# Mutating a minibinder against a bacterial HxlR family transcriptional regulator

Target, an HxlR family transcriptional regulator: MSTPEQSTTIPYQERTLQSTTSPNTILDHLEHESTIGTTPTTACPIEHTMDIIGGKWTFLILRELFYGTKRFGELERSLHGISPRTLSLRLKELEQRHIIQRTVFSEIPPHVEYSLTEMGLTLRPIFDAMKDWGTTWNVMGATHE

Starting minibinder: SLERAREIILEEYEKAKNDPEEFKKFAIQAFGALLWLMLVYGEDPEDRKLIRKYARELDEMIKEHAAAMAAKAAASQ

In silico complex, binder last:
């Protein structure tokens, strides 16, 4: 029910893993996906993921989405200084990478929300590690630079 | 410095490399560290190149660990 790939409605696979044991990290997903069905053109998965989520605006977008589903305007207000064009581009990139999903509610008028996919939610431990590193790095003397 | 950060990552790798659960925690922490470094230092093109090199080194550590665990499992058969 709450595995990273269930949002894509594939009924057959690891549904036997209902979830919550050892964390399925983004690194575990990268290892499996890089060996399954990949072409020989794929470079380092760690480097590739860093290119996707390592930018300032992308980090901030994902941080907001960990707090819940957001509309475009909510993201724009939270991300001081981002242009609508930049926000739109980053959201499209994240959607193309299956990290976020764009949901159109067929109300009248329709509205659109952005949320993390199951795969995107697996980034949480990495974001927590980023925060921990920043704190530890200061303690270990990183400020000497 | 970026060099000091790499040294820290390598030290943590050596502590964790022989325990699958500790290695998973190490890998998450190392990737988080690299992302943090990219946010802090990534506007400088030379620093960005170096951080990307460290990311490739982390990938190699993960591949080597996986191969070592597979070999150990096979030997136990």
């Amino acid at each position: 029910m709450s595995t990273p790939e269930q949002s894509t409605t594939i009924p057959y696979q690891e549904r036997t893993l209902q979830s919550t044991t050892s964390p399925n990290t983004i690194l575990d997903h990268l290892e499996h996906e890089s060996t399954i069905g990949t072409t020989p053109t794929t470079a380092c998965p760690i480097e590739h993921t860093m290119d996707i989520i390592g930018g300032k605006w992308t980090f901030l977008i994902l941080r907001e989405l960990f707090y819940g589903t957001k509309r475009f305007g909510e993201l724009e207000r939270s991300l001081h200084g981002i242009s609508p064009r930049t926000l739109s581009l980053r959201l499209k990139e994240l959607e193309q990478r299956h990290i976020i999903q764009r949901t159109v509610f067929s109300e009248i008028p329709p509205h659109v929300e952005y949320s993390l996919t199951e795969m995107g939610l697996t980034l949480r431990p990495i974001f927590d590690a980023m925060k921990d590193w920043g704190t530890t790095w200061n303690v270990m003397g990183a400020t000497h630079e | 410095s970026l060099e000091r950060a790499r040294e820290i990552i390598l030290e943590e790798y050596e502590k964790a490399k022989n325990d699958p659960e500790e290695f998973k925690k190490f890998a998450i922490q190392a990737f988080g560290a690299l992302l943090w470094l990219m946010l802090v230092y990534g506007e400088d093109p030379e620093d960005r190149k170096l951080i990307r090199k460290y990311a490739r080194e982390l990938d190699e550590m993960i591949k080597e660990h996986a191969a070592a665990m597979a070999a150990k499992a096979a030997a136990s058969q």

Every structure and every verdict on binding here comes from computation, not from experiment.

## W36Y

Trp36, in the binder's second helix, lay against target Trp133, Gly134 and Trp137. Mutation to tyrosine was predicted to be tolerated. Tyr36 kept those partners, although binder Arg4 lost contact with Trp137, so a smaller aromatic ring apparently covered this surface adequately. The starting design remained the incumbent, the best design so far.

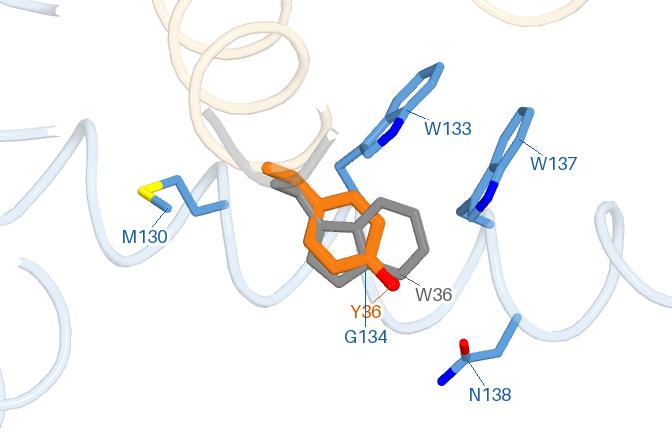
W36Y beside target Trp133, Gly134 and Trp137, with the old side chain in gray, the new one in orange and target residues in blue. Here and below, any dashes link polar atoms that lie close in one sampled model; the discussion ignores those that don't recur across predictions.

## E21I and L39P

Both mutations fell in helix 2, where Glu21 had no steady target contact and Leu39 rested on target Phe59 and Met130. The modelled interface deteriorated severely, and the variant was dropped. It could not be placed reliably on the target. Proline was the likelier cause, since it shortens a hydrophobic side chain and lacks the amide hydrogen used in helical hydrogen bonding, but it was not tested alone.

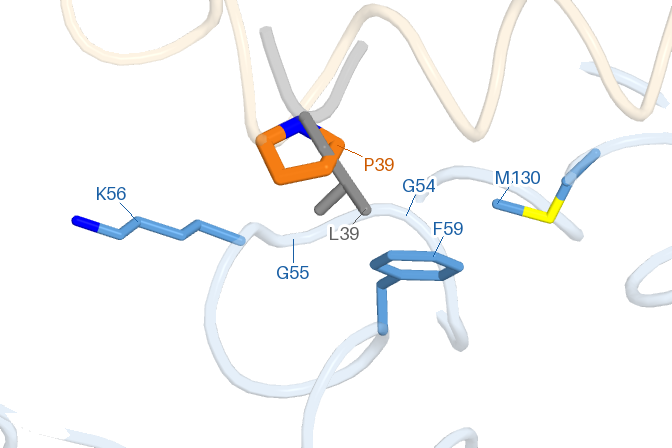
L39P with target Lys56, Phe59 and Met130.

## A33I

Ala33, in helix 2, touched target Trp133. Isoleucine left the modelled interface about as good as before, and the incumbent stayed. Ile33 still met Trp133, while binder Ala5 and Ile8 lost contact with Trp137. The extra bulk seemed to fit without adding anything useful.

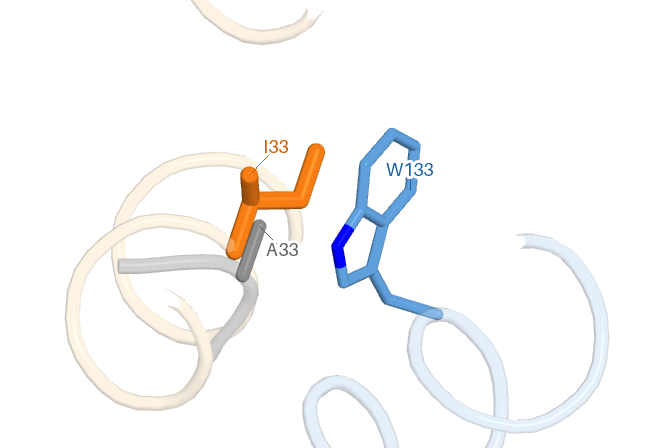
A33I next to target Trp133.

## I8F, E21Y, G32W and Y41H

Ile8, in helix 1, contacted target Trp133 and Trp137. In helix 2, Glu21 had no steady partner, Gly32 grazed target Ile126, Ala129 and Met130, and Tyr41 hydrogen-bonded to target Glu145. The combination was predicted to be highly damaging and was discarded. No dependable binding pose emerged. A tryptophan in the narrow space over Gly32 could have held the helices apart, though the other mutations may have contributed.

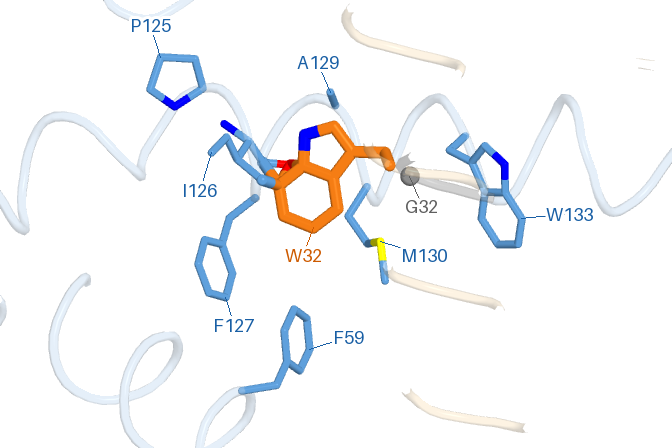
G32W among target Ile126, Ala129, Met130 and Trp133.

## K24E, L34F, M38Y and D59K

In helix 2, Lys24 lacked a steady contact, while Leu34 and Met38 both leaned on target Met50. Asp59, in helix 3, met target Cys44 and Ile46. With these mutations came a large deterioration of the modelled interface, so the incumbent stood. The variant's position on the target was uncertain. Replacing flexible aliphatic side chains with rings may have crowded Met50, but that effect could not be separated from the charge reversals.

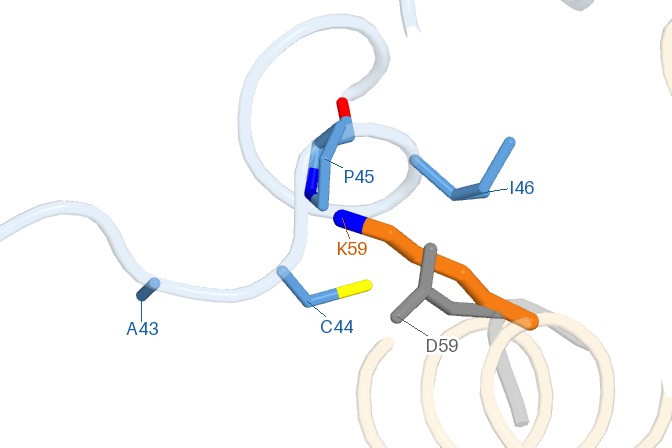
D59K near target Cys44, Pro45 and Ile46, with the variant superimposed on the earlier design's pose.

## Q29Y

Gln29, in helix 2, only brushed target Ala129. Tyrosine here was predicted to be strongly advantageous, and this variant became the incumbent. Tyr29 reached target Trp133. Its broad ring probably buried more of the tryptophan's hydrophobic surface than a polar glutamine could, and as the only mutation it could be credited with the gain.

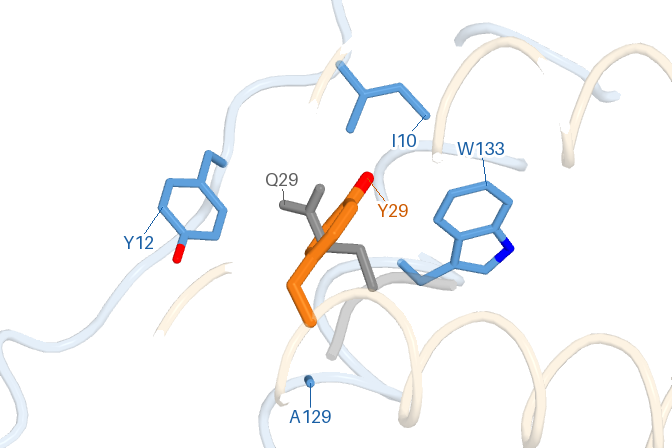
Q29Y with target Ala129 and Trp133.

## D59N

In the new incumbent, binder Asp59 touched target Cys44. Its neutral counterpart, asparagine, was predicted to be tolerated but was not adopted. Asn59 met Cys44 and Ile46, and binder Ala55 gained contact with target Met50. The negative charge therefore appeared dispensable.

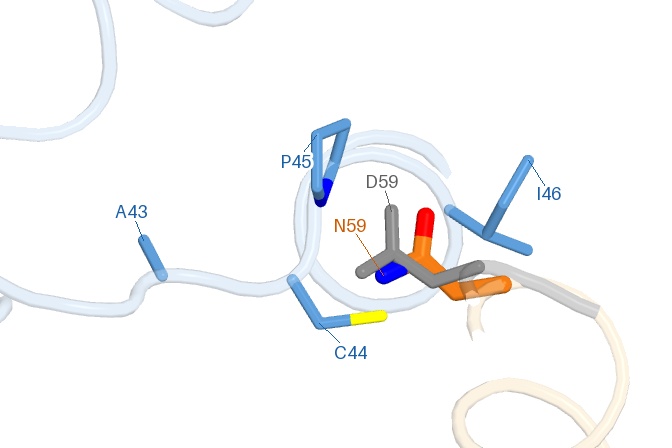
D59N beside target Cys44, Pro45 and Ile46.

## A5P, A33G, V40E and S76A

Ala5, in helix 1, sat against target Trp133 and Trp137, and Ala33 against Trp133. Neither Val40 in helix 2 nor Ser76 in helix 3 had a steady target contact. The modelled interface improved, and all four mutations were carried forward.

Pro5 retained both tryptophans, Gly33 was left skimming Trp133, and Glu40 and Ala76 still had no steady partners. A hydrogen bond involving the backbone appeared between binder Tyr29 and Trp133, and binder Ala55 gained contact with target Ile46. Proline is more easily accommodated near the start of a helix, and glycine may have let Trp133 settle closer, but no mutation could be singled out.

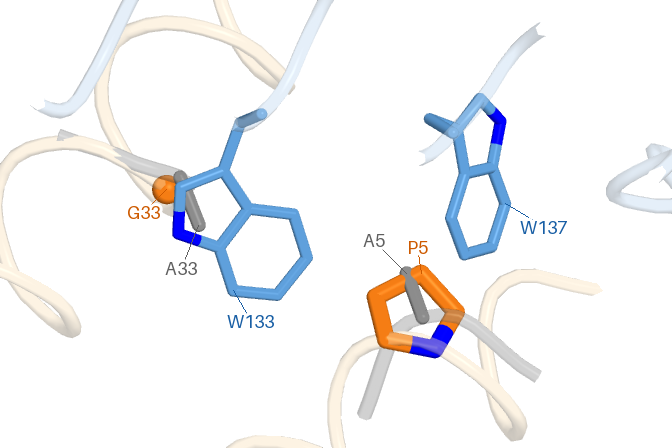
A5P and A33G around target Trp133 and Trp137.

## R4Y, L35G, W36T and R52E

Arg4, in helix 1, lay along target Trp137. In helix 2, Leu35 contacted target Met50, Ile53 and Met130, while Trp36 spanned Met130, Trp133, Gly134 and Trp137. Arg52, in helix 3, formed salt bridges with target Glu47 and Asp51. This set was predicted to be severely damaging and was rejected.

Tyr4 had no steady contact, Gly35 scarcely reached the target, and Thr36 met only Trp133 and Met140. Glu52 put a negative charge beside Glu47. Other contacts shifted too, including a new salt bridge from binder Arg48 to Asp51. Lost hydrophobic burial and charge repulsion were both plausible causes.

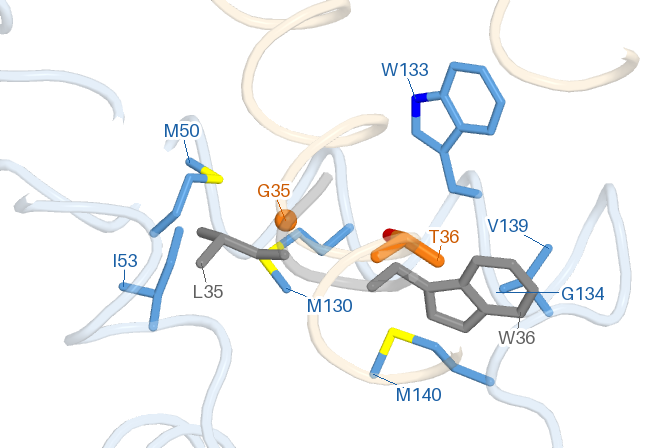
L35G and W36T facing target Met50, Ile53, Met130, Trp133 and Met140.

## F31L and I62H

Phe31, in helix 2, contacted target Ile46, Thr49, Met50 and Ile126, whereas Ile62, in helix 3, by now only grazed Ile46. The pair was predicted to be advantageous and entered the incumbent. Leu31 lay against target Leu27 and Ile126, and His62 remained in marginal contact with Ile46. Leucine may have fitted this hydrophobic patch more easily than a rigid ring, but the contacts did not clearly explain the gain, and neither mutation was tried separately.

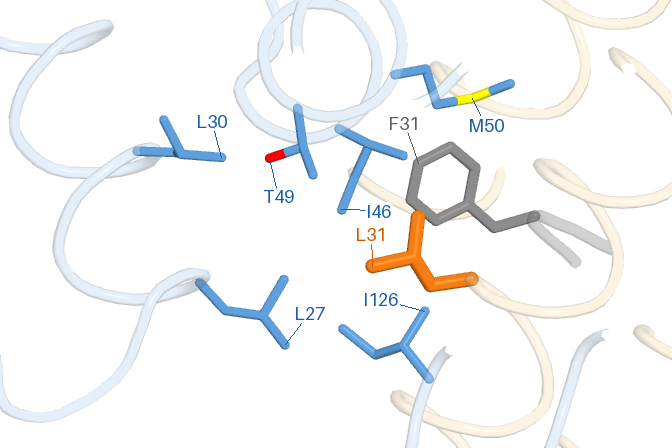
F31L among target Leu27, Ile46, Thr49, Met50 and Ile126.

## K25V

Lys25, in helix 2, had no lasting contact with the target. The modelled interface held steady with valine, and the incumbent was retained. Val25 found no partner either, consistent with a position outside the main binding surface.

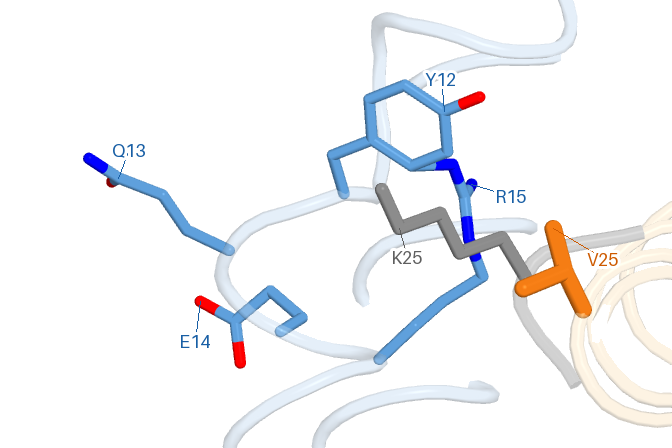
K25V with target Tyr12, Gln13, Glu14 and Arg15.

## I28F and G32Y

Along helix 2, Ile28 rested on target Pro125 and Ile126, and Gly32 lightly touched Ile126, Ala129, Met130 and Trp133. The modelled interface deteriorated sharply, and neither mutation was kept. The prediction gave no trustworthy arrangement of the complex. As in the variant containing G32W, a large ring had replaced a glycine facing the target helix. That suggested a shortage of room, although position 32 was never mutated alone.

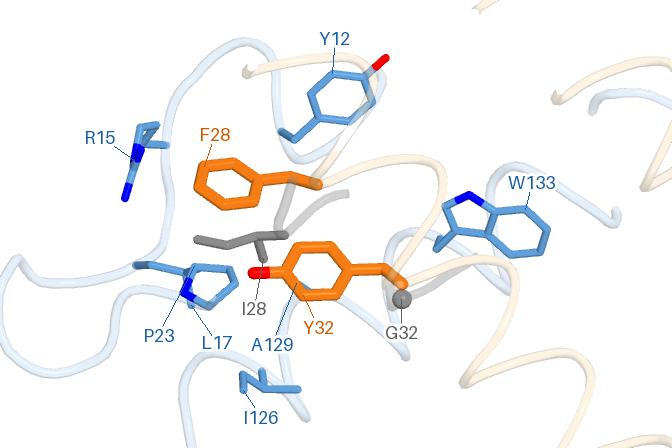
I28F and G32Y near target Ile126, Ala129 and Trp133.

## I9V

Ile9, in helix 1, touched target Trp133 in the incumbent. Shortening it to valine was predicted to be tolerated, without displacing the incumbent. Val9 preserved the contact, and binder Leu39 additionally reached target Lys56. Isoleucine's extra carbon seemed to matter little.

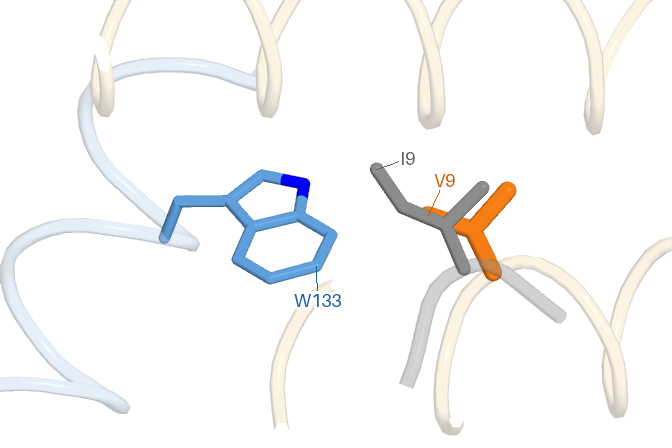
I9V beside target Trp133.

## D59F

Binder Asp59 still lay against target Cys44. Phenylalanine produced no appreciable change in the quality of the modelled interface, so aspartate stayed. Phe59 of the binder contacted both Cys44 and Pro45 of the target. Taken with D59N, this suggested a permissive site where neither charge nor added hydrophobic surface counted for much.

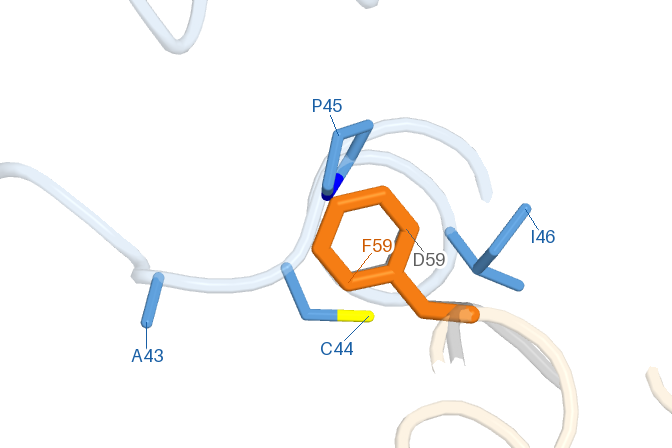
D59F with target Cys44, Pro45 and Ile46.

## K25F and L39E

Lys25 had no steady partner, while Leu39 contacted target Phe59 and Met130. Together the mutations were predicted to be damaging, and they were set aside. Phe25 reached target Tyr12 and Arg15, and Glu39 kept Phe59 but lost Met130. A carboxylate on this hydrophobic patch was the likelier liability, given that position 25 had accepted valine, though Phe25 could not be cleared.

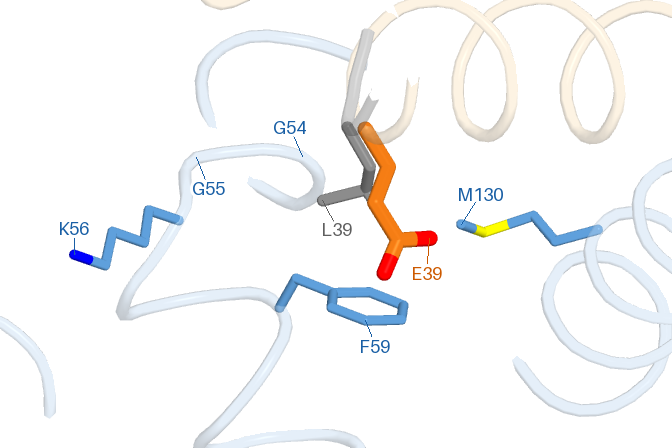
L39E near target Lys56, Phe59 and Met130.

## A55Y

Ala55, in helix 3, nestled against target Ile46 and Glu47. With tyrosine the modelled interface deteriorated, and alanine was retained. Tyr55 contacted Glu47 and Met50 but not Ile46. Binder Leu34 and Met38 both lost Met50, while Leu35 gained target Phe127. The ring probably intruded on the existing packing around Met50, costing more than it supplied.

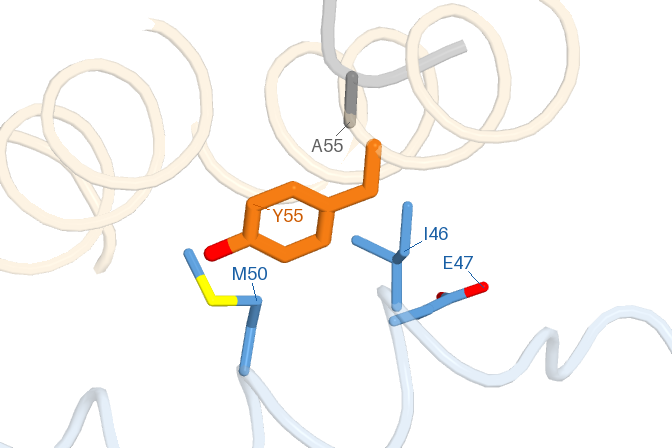
A55Y against target Ile46, Glu47 and Met50.

## S1G, E21D, F26I and I28K

Ser1, at the binder's N-terminus, brushed target Trp137 and Thr143. In helix 2, Glu21 and Phe26 had no steady target contacts, and Ile28 lay on target Pro125 and Ile126. The variant was predicted to be very damaging and went no further.

Gly1, Asp21 and Ile26 had no steady partners. Lys28 kept Pro125 but lost Ile126, while binder Leu31 gained target Thr49. A charged side chain may have suited this nonpolar site poorly, and F26I could also have disturbed the binder's own packing.

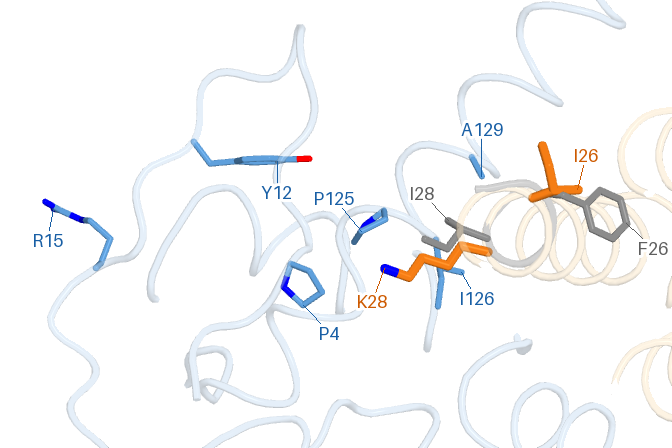
F26I and I28K with target Pro125, Ile126 and Ala129.

## K25N

Binder Lys25 remained without a steady target contact. Asparagine was predicted to be tolerated, leaving the incumbent in place. Like valine, Asn25 made no lasting contact, which again suggested that the interface depended little on this lysine.

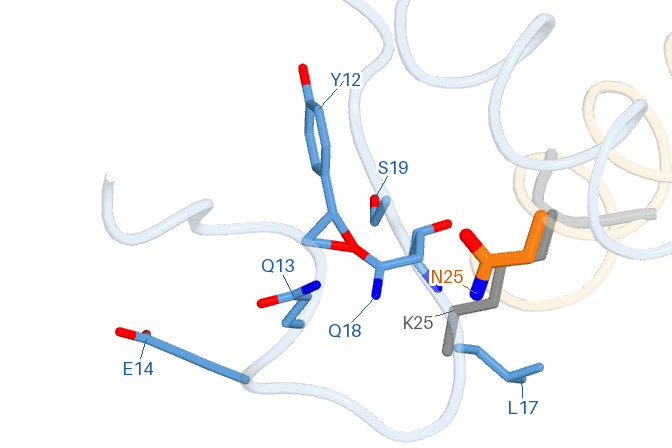
K25N with target Tyr12, Gln13, Glu14 and Leu17.

## The final design

The best design carried A5P, Q29Y, F31L, A33G, V40E, I62H and S76A. Its interface was modelled with confidence and was predicted to be much better than the starting one.

Final sequence: SLERPREIILEEYEKAKNDPEEFKKFAIYALGGLLWLMLEYGEDPEDRKLIRKYARELDEMHKEHAAAMAAKAAAAQ

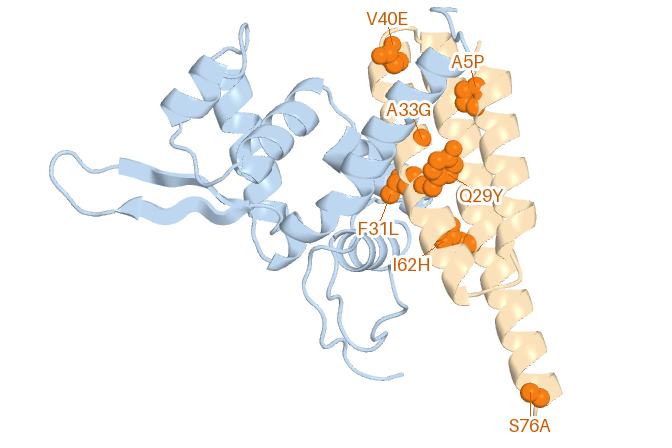
The whole final complex, with the target in pale blue, the binder in pale orange and side chains that differ from the start as orange spheres.

## What this target wants from a binder

The predictions favored broad hydrophobic coverage of target Trp133 and Trp137. Binder Tyr29, against Trp133, gave the clearest gain, and position 36 worked with either tryptophan or tyrosine. Arg4, Pro5, Ile8 and Ile9 completed this patch, with Tyr41 hydrogen-bonded to Trp137.

Across the rest of helix 2, the favored designs had aliphatic side chains: Ile28 and Leu31 at target Ile126, Leu34, Leu35 and Met38 around Met50, and Leu39 on Phe59 and Met130. Small residues, Gly32 and Ala55, occupied the apparently tight spaces. In helix 3, Arg52 and Arg56 supplied positive charge opposite target Glu47, with Arg52 also pairing with Asp51. Binder positions 25, 33 and 59 allowed more variety.

The predictions disfavored tyrosine at binder position 55. Less certainly, because the evidence came from combined mutations, they argued against large rings at 32, charges at 28 or 39, proline at 39, much smaller residues at 35 and 36, and an acid at 52. Overall, they favored side chains matched in size and polarity to each site over simply adding bulk.